# Mutating a minibinder against a Triticeae TF-B3 domain protein

The target was a TF-B3 domain-containing protein from Triticeae, possibly one domain of a longer chain. The site comprised a glutamine-containing loop and neighboring strands and helices.

Target sequence: MDSRSRIDAAEEARRRQVMDSLGVYDAEWALSKVLEQSDVQAGQNRLLLTKEAVHAGPIPKLFPELDELRDDGMNAENKVSVKVLDAEGREKTVNLRFLNSNKAYRIMGPDWRRLVEVSRMRKGDRLDIYTCRRGDGERCLFVFMSSGQWASGAGNTCRSNGPVLRRPGSAAGHAVVNGSQDDPRPRL

Starting minibinder, 63 residues: MRELTPEELAREFRYTVEKLKNPKVRRAFEANGFDVEDILESSPEYYDSESAYIHRRIIEEAQ

The two are predicted to dock like this:
């Protein structure tokens, strides 16, 4: 799935301006995820990030201490405590980890759940994650939320003169299909 | 809901992990939207009172 192809240049410029205004720098898009139920579920308290998605972006280089090849088999402290910021200036402290259970990365902790709540994140919403820095080099993550509107093409599906795939990620469960707006929760 | 102590949270986490060995309990968690493998690979430090109460309710209803 090529999630980078879903963000047009105007939206990217707007996001960079927002990040600049909040004092972060060196922002680089890392990955996108369409949220699953378990990412927003009370009692799960984590965001699951596939190894493939993480490795396609800057996270492994920015956080080299996340050692996927750790071979001790124990519940090791292969984690980074990191701030997650959003466009509203909210800030939460979470752990970024790789765990062997799914061979995947996670953003973990009760504060992930709190961010889900205050941001009203729901299954089907799109989360875009950037790596960035602030102050004298503190490594941070910055997130942008798009309601299922982005996937449903709220800004473009109504004007199609031909078939329009509803989902903008046409490469991986992703075709924009103009015949279905089955996630009516527009959140930005 | 009462906030659980760290020792109580660790005990509740271990209880949940043990009960998830039962396929009926696992299916009940999955039906409620949980990623069971992720819970099994987590640790008590990421567990909280809300999670413990939710998980116990599901376990009790499944049994």
């Amino acid at each position: 799935m090529d999630s980078r192809s879903r963000i047009d240049a105007a939206e990217e410029a707007r996001r960079r301006q927002v990040m600049d205004s909040l004092g972060v720098y060196d922002a680089e898009w890392a990955l996108s995820k369409v949220l699953e139920q378990s990412d927003v579920q009370a009692g799960q308290n984590r965001l699951l990030l596939t190894k493939e998605a993480v490795h396609a972006g800057p996270i492994p280089k920015l956080f080299p201490e996340l050692d996927e090849l750790r071979d001790d088999g124990m519940n090791a402290e292969n984690k980074v405590s990191v701030k997650v910021l959003d466009a509203e200036g909210r800030e939460k402290t979470v752990n970024l980890r790789f765990l062997n259970s799914n061979k995947a990365y996670r953003i973990m902790g009760p504060d992930w759940r709190r961010l889900v709540e205050v941001s009203r994140m729901r299954k089907g919403d799109r989360l875009d994650i950037y790596t960035c820095r602030r102050g004298d080099g503190e490594r941070c993550l910055f997130v942008f939320m798009s309601s299922g509107q982005w996937a449903s093409g709220a800004g473009n599906t109504c004007r199609s003169n031909g078939p329009v795939l509803r989902r903008p990620g046409s490469a991986a469960g992703h075709a924009v299909v103009n015949g279905s707006q089955d996630d009516p929760r527009p959140r930005l | 809901m009462r906030e659980l102590t760290p020792e109580e949270l660790a005990r509740e986490f271990r209880y949940t992990v043990e009960k998830l060995k039962n396929p009926k309990v696992r299916r009940a968690f999955e039906a409620n939207g949980f990623d069971v493998e992720d819970i099994l690979e987590s640790s008590p430090e990421y567990y909280d009172s809300e999670s413990a109460y939710i998980h116990r309710r599901i376990i009790e209803e499944a049994q």

All structures and effects here came from computation, not experiment. Mutations always refer to the binder, and each variant was compared with the parent sequence, meaning the best design up to that point.

## E41T and Y46F

Following E41T and Y46F, the complex was predicted to be far less stable. Binder E41, in helix 3, had only grazed target L99 and S101, while loop residue Y46 had hydrogen-bonded to target N95. Phenylalanine lacks the hydroxyl for such a bond, but no reliable pose emerged to test that explanation.

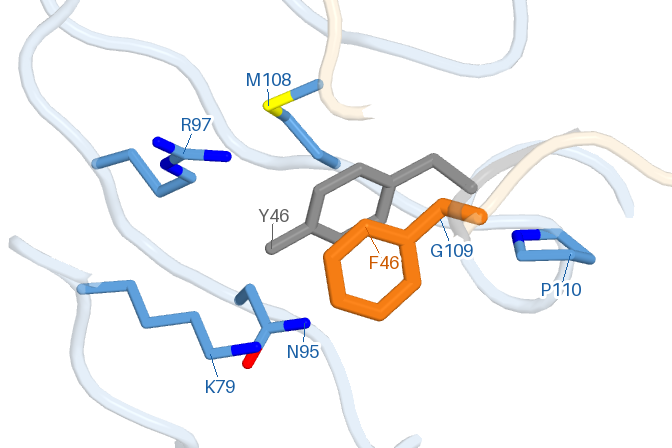
Y46F overlaid on the earlier pose near target N95, R97 and M108, with the old side chain gray, the new one orange and target residues blue. In every panel, a dashed line is a polar contact in that particular model; the discussion ignores those that don't recur across predictions.

## N32M and G33Y

N32M with G33Y was likely very detrimental to binding. Binder N32, in helix 2, had made a backbone hydrogen bond to target Q41. Replacing the adjacent glycine may have strained the binder's loop, though the variant could not be placed confidently.

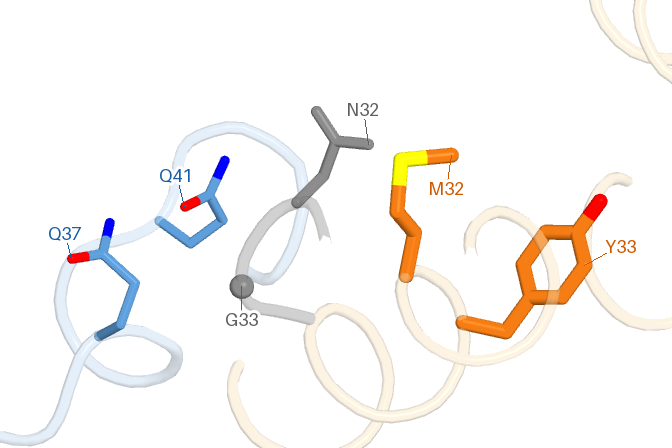
N32M and G33Y overlaid on the earlier pose near target Q37 and Q41.

## D38W and E50Y

The way I see it, D38W with E50Y was a large predicted loss for binding. In helix 3, tryptophan spread across target Q44, R46, R106 and M108 but gave up the aspartate's salt bridges to those arginines. In helix 4, tyrosine removed a like-charge pairing with target E117. Extra packing apparently did not replace the salt bridges.

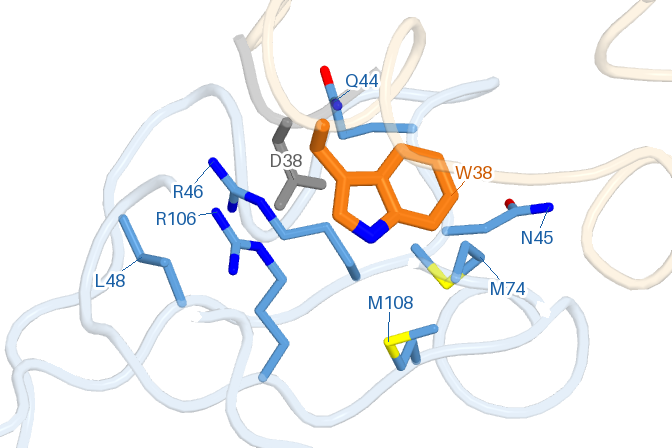
D38W beside target R46, R106 and M108.

## Y46D and S51D

The model said Y46D with S51D greatly strengthened the interface. Binder D46 traded the tyrosine's contacts with target N95 for a salt bridge to target R97 and a backbone hydrogen bond to target N45, still touching M108. In helix 4, binder D51 kept the serine's contacts with target G43 and N45 and added a salt bridge to target R113, as did binder D48.

Carboxylates plausibly suited this arginine-rich surface. Both mutations entered the parent sequence.

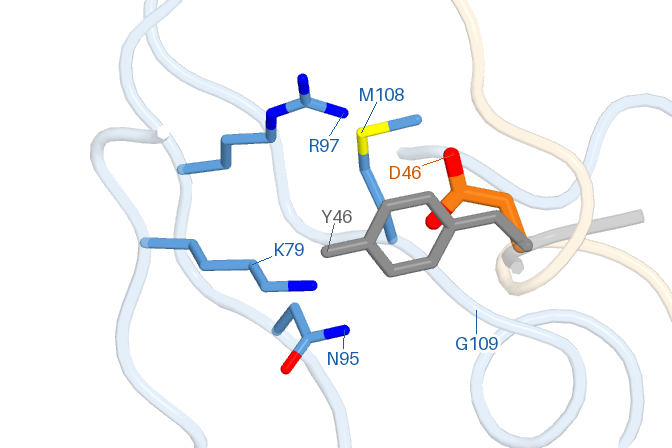
Y46D beside target N95, R97 and M108.

## V17L and S43E

The modeled complex suggested that V17L with S43E loosened binding considerably. Neither new side chain, in helix 1 or the loop, held a steady target contact. The pose shifted, and binder D46 lost its salt bridge to target R97. The contacts did not reveal why the binder moved.

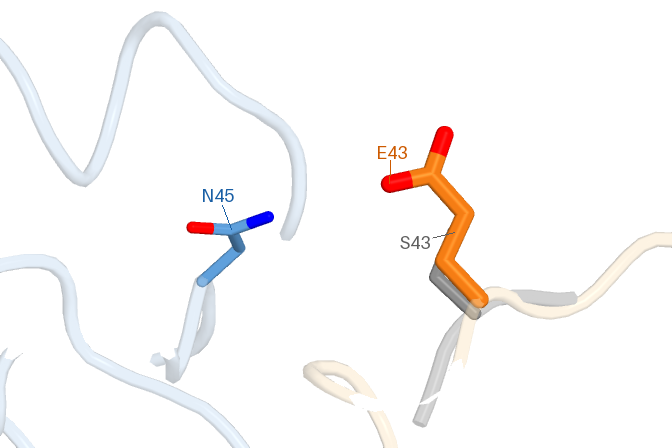
S43E near target N45, with the old binder overlaid on the new pose.

## D35L and D46I

With D35L and D46I, the predicted complex was much less stable and had no dependable pose. Binder D35 and D46, both in loops, had formed salt bridges with target R46 and R97, respectively. Hydrocarbon side chains cannot do that, which probably mattered.

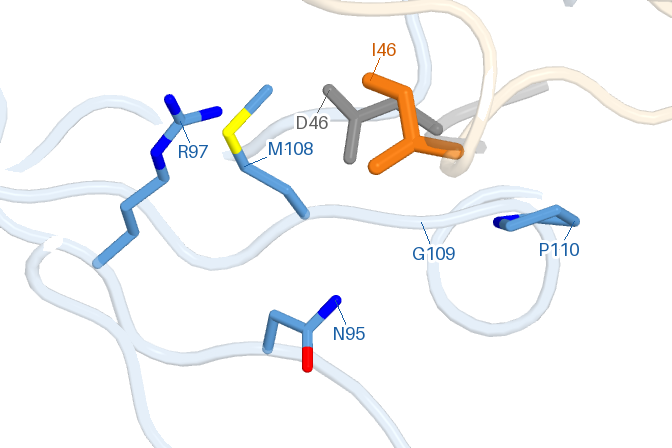
D46I overlaid on the earlier pose near target R97 and M108.

## D38N and D51F

D38N with D51F was expected to harm binding badly. It removed the charges facing target R46, R106 and R113, and put a bulky ring where binder D51 had nestled against target G43. The resulting pose was too uncertain to interpret.

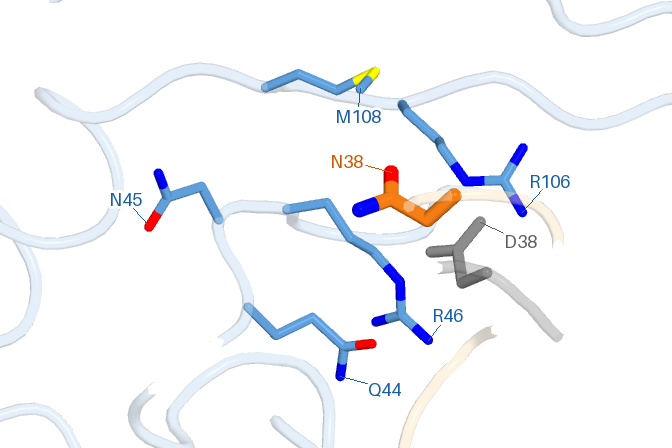
D38N near target R46 and R106.

## N32R and S43E

I read N32R with S43E as a predicted gain for binding. Binder R32 only brushed target Q37 and Q41, while binder E43 packed against target A76, replacing the serine's faint contact with target R97. These modest changes did not clearly explain the gain.

Both mutations were carried forward. S43E had fared poorly alongside V17L, which cast suspicion on the leucine.

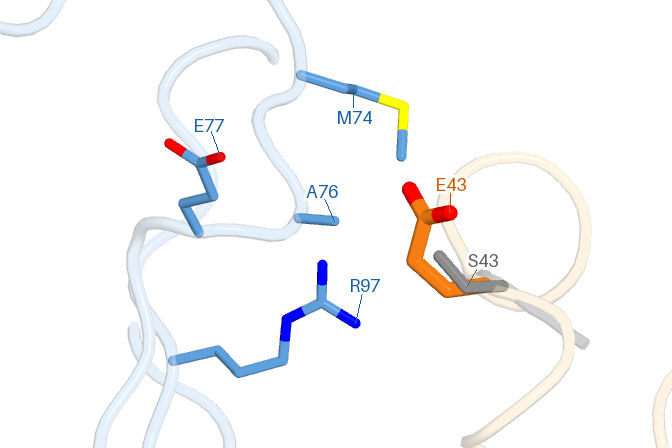
S43E beside target M74, A76 and R97.

## P6E and D51S

According to the model, P6E with D51S weakened the interface. Binder position 6, in helix 1, had no steady target contact either way. Serine 51 kept the contacts with target G43 and N45, but target R113 lost its salt bridges to binder positions 51 and 48. That supported a role for the charge at 51, without isolating it.

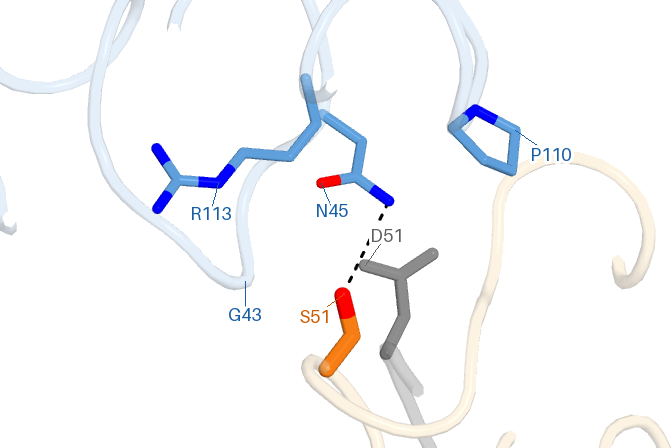
D51S beside target G43, N45 and R113.

## E41Q and Y47T

The modeled complex pointed to much looser binding with E41Q and Y47T. Binder E41 had by now packed against target M74 and S101, hydrogen-bonding to the latter, whereas glutamine turned to target N102. Threonine lost the loop tyrosine's packing on target N45, and binder E45 lost its salt bridge to target K79. Either mutation could have been responsible.

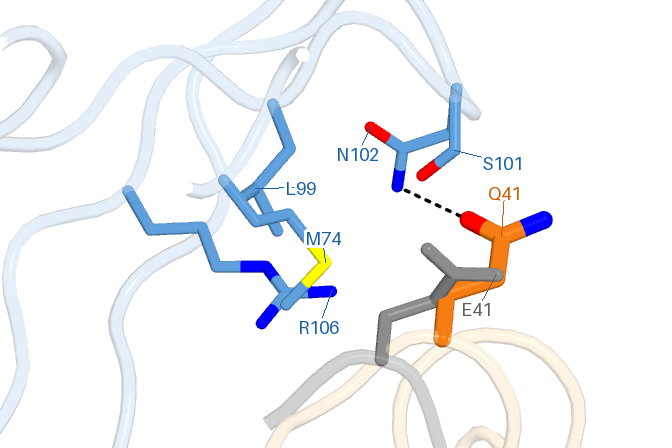
E41Q near target M74, S101 and N102.

## E43W and D46V

After E43W and D46V, the complex was computed to be far less stable. Tryptophan found no steady partner in place of target A76. Valine kept the packing on target M108 but lost the bonds to target R97 and N45. The pose also shifted, perhaps because the aspartate had anchored this loop.

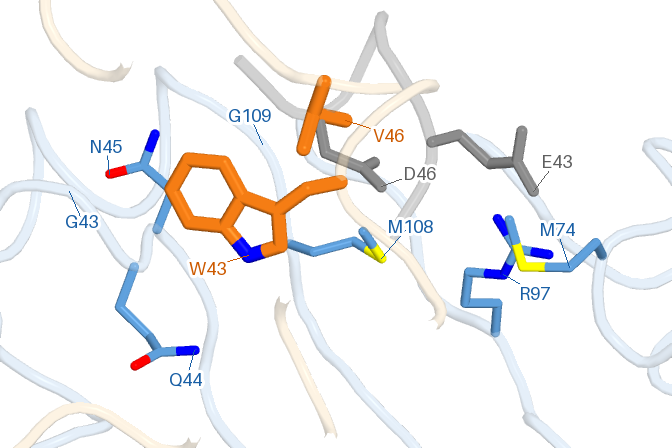
E43W and D46V near target N45, R97 and M108.

## F34S and D46W

F34S with D46W was likely a major setback for binding. Binder F34 had lain along the target loop from Q41 to Q44, which the small serine scarcely reached. Tryptophan packed against target M108, G109 and P110 but offered target R97 no counter-charge. Both losses plausibly contributed.

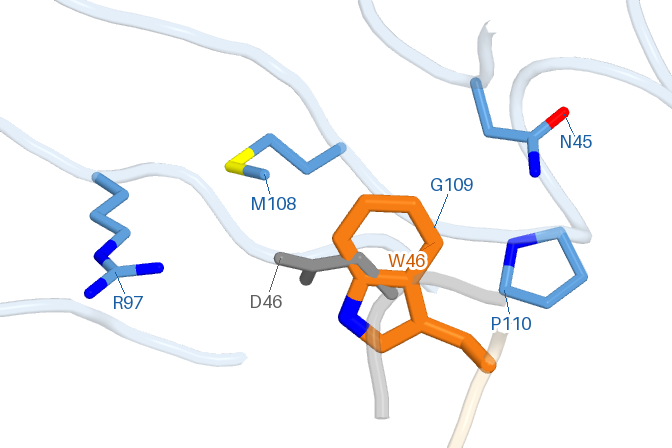
D46W beside target R97, M108 and P110.

## D38M and E50V

To me, D38M with E50V was a heavy predicted loss. Methionine, like tryptophan earlier, added packing but made no polar bond to target R46 or R106. Valine still touched target R113 but lacked the salt bridge that binder E50 had acquired. Greasy contact again seemed a poor substitute.

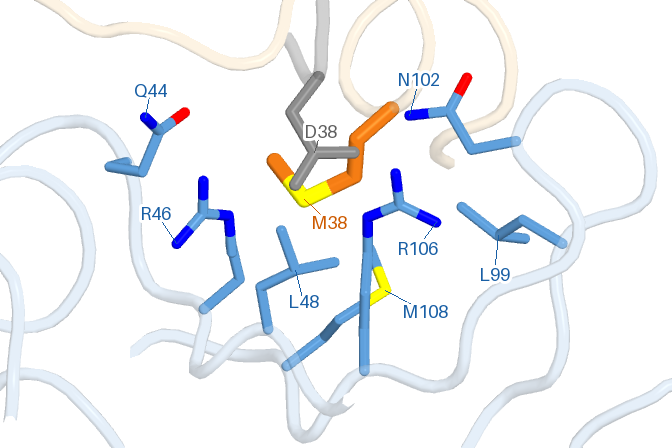
D38M beside target R46, R106 and M108.

## D48Y and H55R

The model had D48Y with H55R weakening the interface sharply. In the loop, tyrosine packed against target P110 and R114 but forfeited the aspartate's salt bridges to target R113 and R114. In helix 4, arginine kept the histidine's hydrogen bond to the target G43 backbone but lost its packing there. Making the binder more positive probably suited this basic surface poorly.

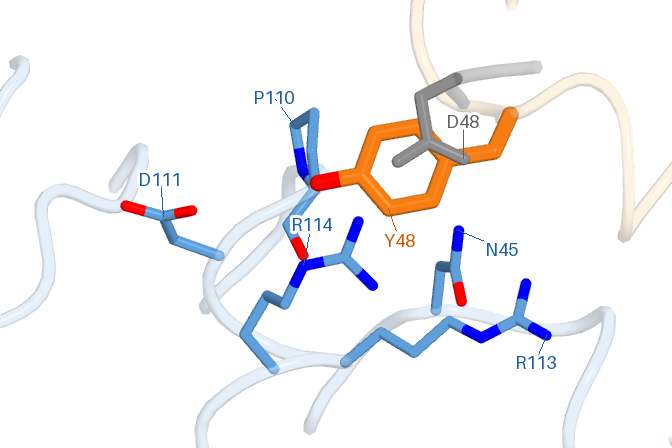
D48Y beside target P110, R113 and R114.

## S42F and Y47S

Modeling suggested that S42F with Y47S loosened binding greatly, leaving no credible pose. Binder S42, in the loop, had lightly touched target M74 and M108, and binder Y47 had rested on target N45. Crowding at 42 or lost packing at 47 were both possible causes.

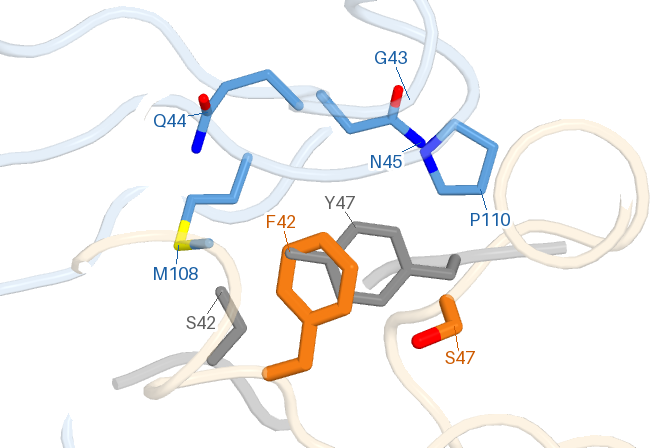
S42F and Y47S overlaid on the earlier pose near target N45 and M108.

## D38T and I39T

Following D38T and I39T, the complex was predicted to be about equally stable. Binder T38 lost the salt bridges but hydrogen-bonded to target R106 and packed against target R46 and M108. Its helix 3 neighbor T39 turned a glancing contact with target Q44 into a hydrogen bond. Those bonds may have compensated for the missing charge. The parent sequence stayed unchanged.

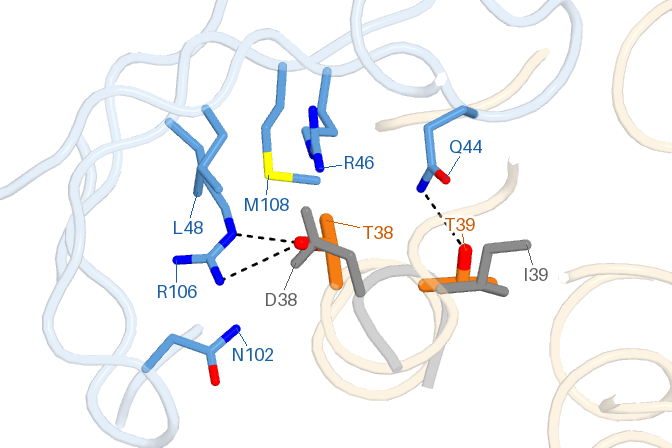
D38T and I39T beside target Q44, R46 and R106.

## E45D and E50R

E45D with E50R was likely about neutral for binding. The shorter loop residue D45 kept the salt bridge to target K79. Binder E50 had paired with target R113 while sitting near the like-charged E117, and arginine reversed that arrangement. The trade apparently balanced, and neither mutation was kept.

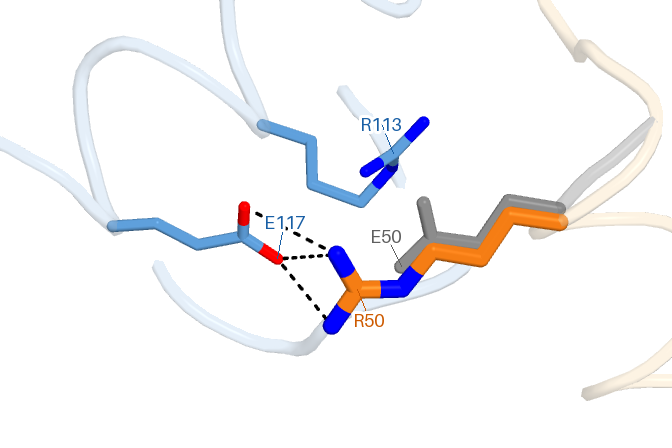
E50R beside target R113 and E117.

## What this target wants from a binder

The best design carried N32R, S43E, Y46D and S51D. It had a confidently modeled interface and was predicted to bind far better than the start.

Final sequence: MRELTPEELAREFRYTVEKLKNPKVRRAFEARGFDVEDILESEPEDYDSEDAYIHRRIIEEAQ

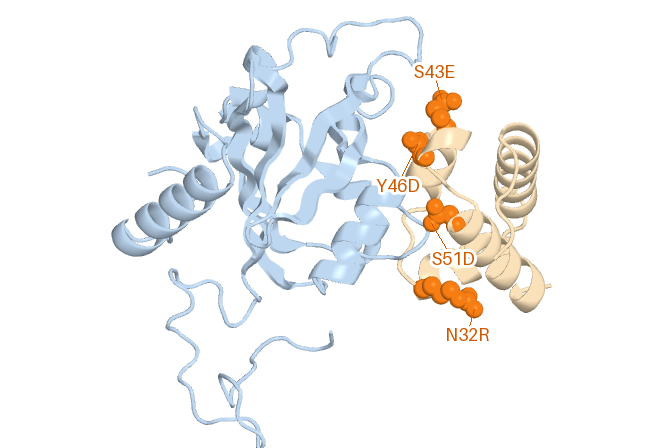
The final complex, with the target pale blue, the binder pale orange and side chains that differ from the start as orange spheres.

Mutations came in pairs, so individual assignments remain inferences. Above all, the predictions favored small acidic side chains facing the target's arginines: binder D35 at target R46, D46 at target R97, D48 at target R113 and R114, and D51 at target R113.

Binder position 38 favored a polar bond to target R106, from aspartate or from threonine accompanied by T39. Binder position 45 accepted either acid opposite target K79, and position 50, between opposite charges, accepted glutamate or arginine.

The predictions also favored keeping binder F34, Y47 and H55 against the target's Q41–N45 loop, where binder I54 packed too, and binder E41 against target M74 and S101. They disfavored shrinking the aromatic side chains at 34 and 47 and, most consistently, replacing interface acids with hydrophobic or aromatic residues, even where those added packing.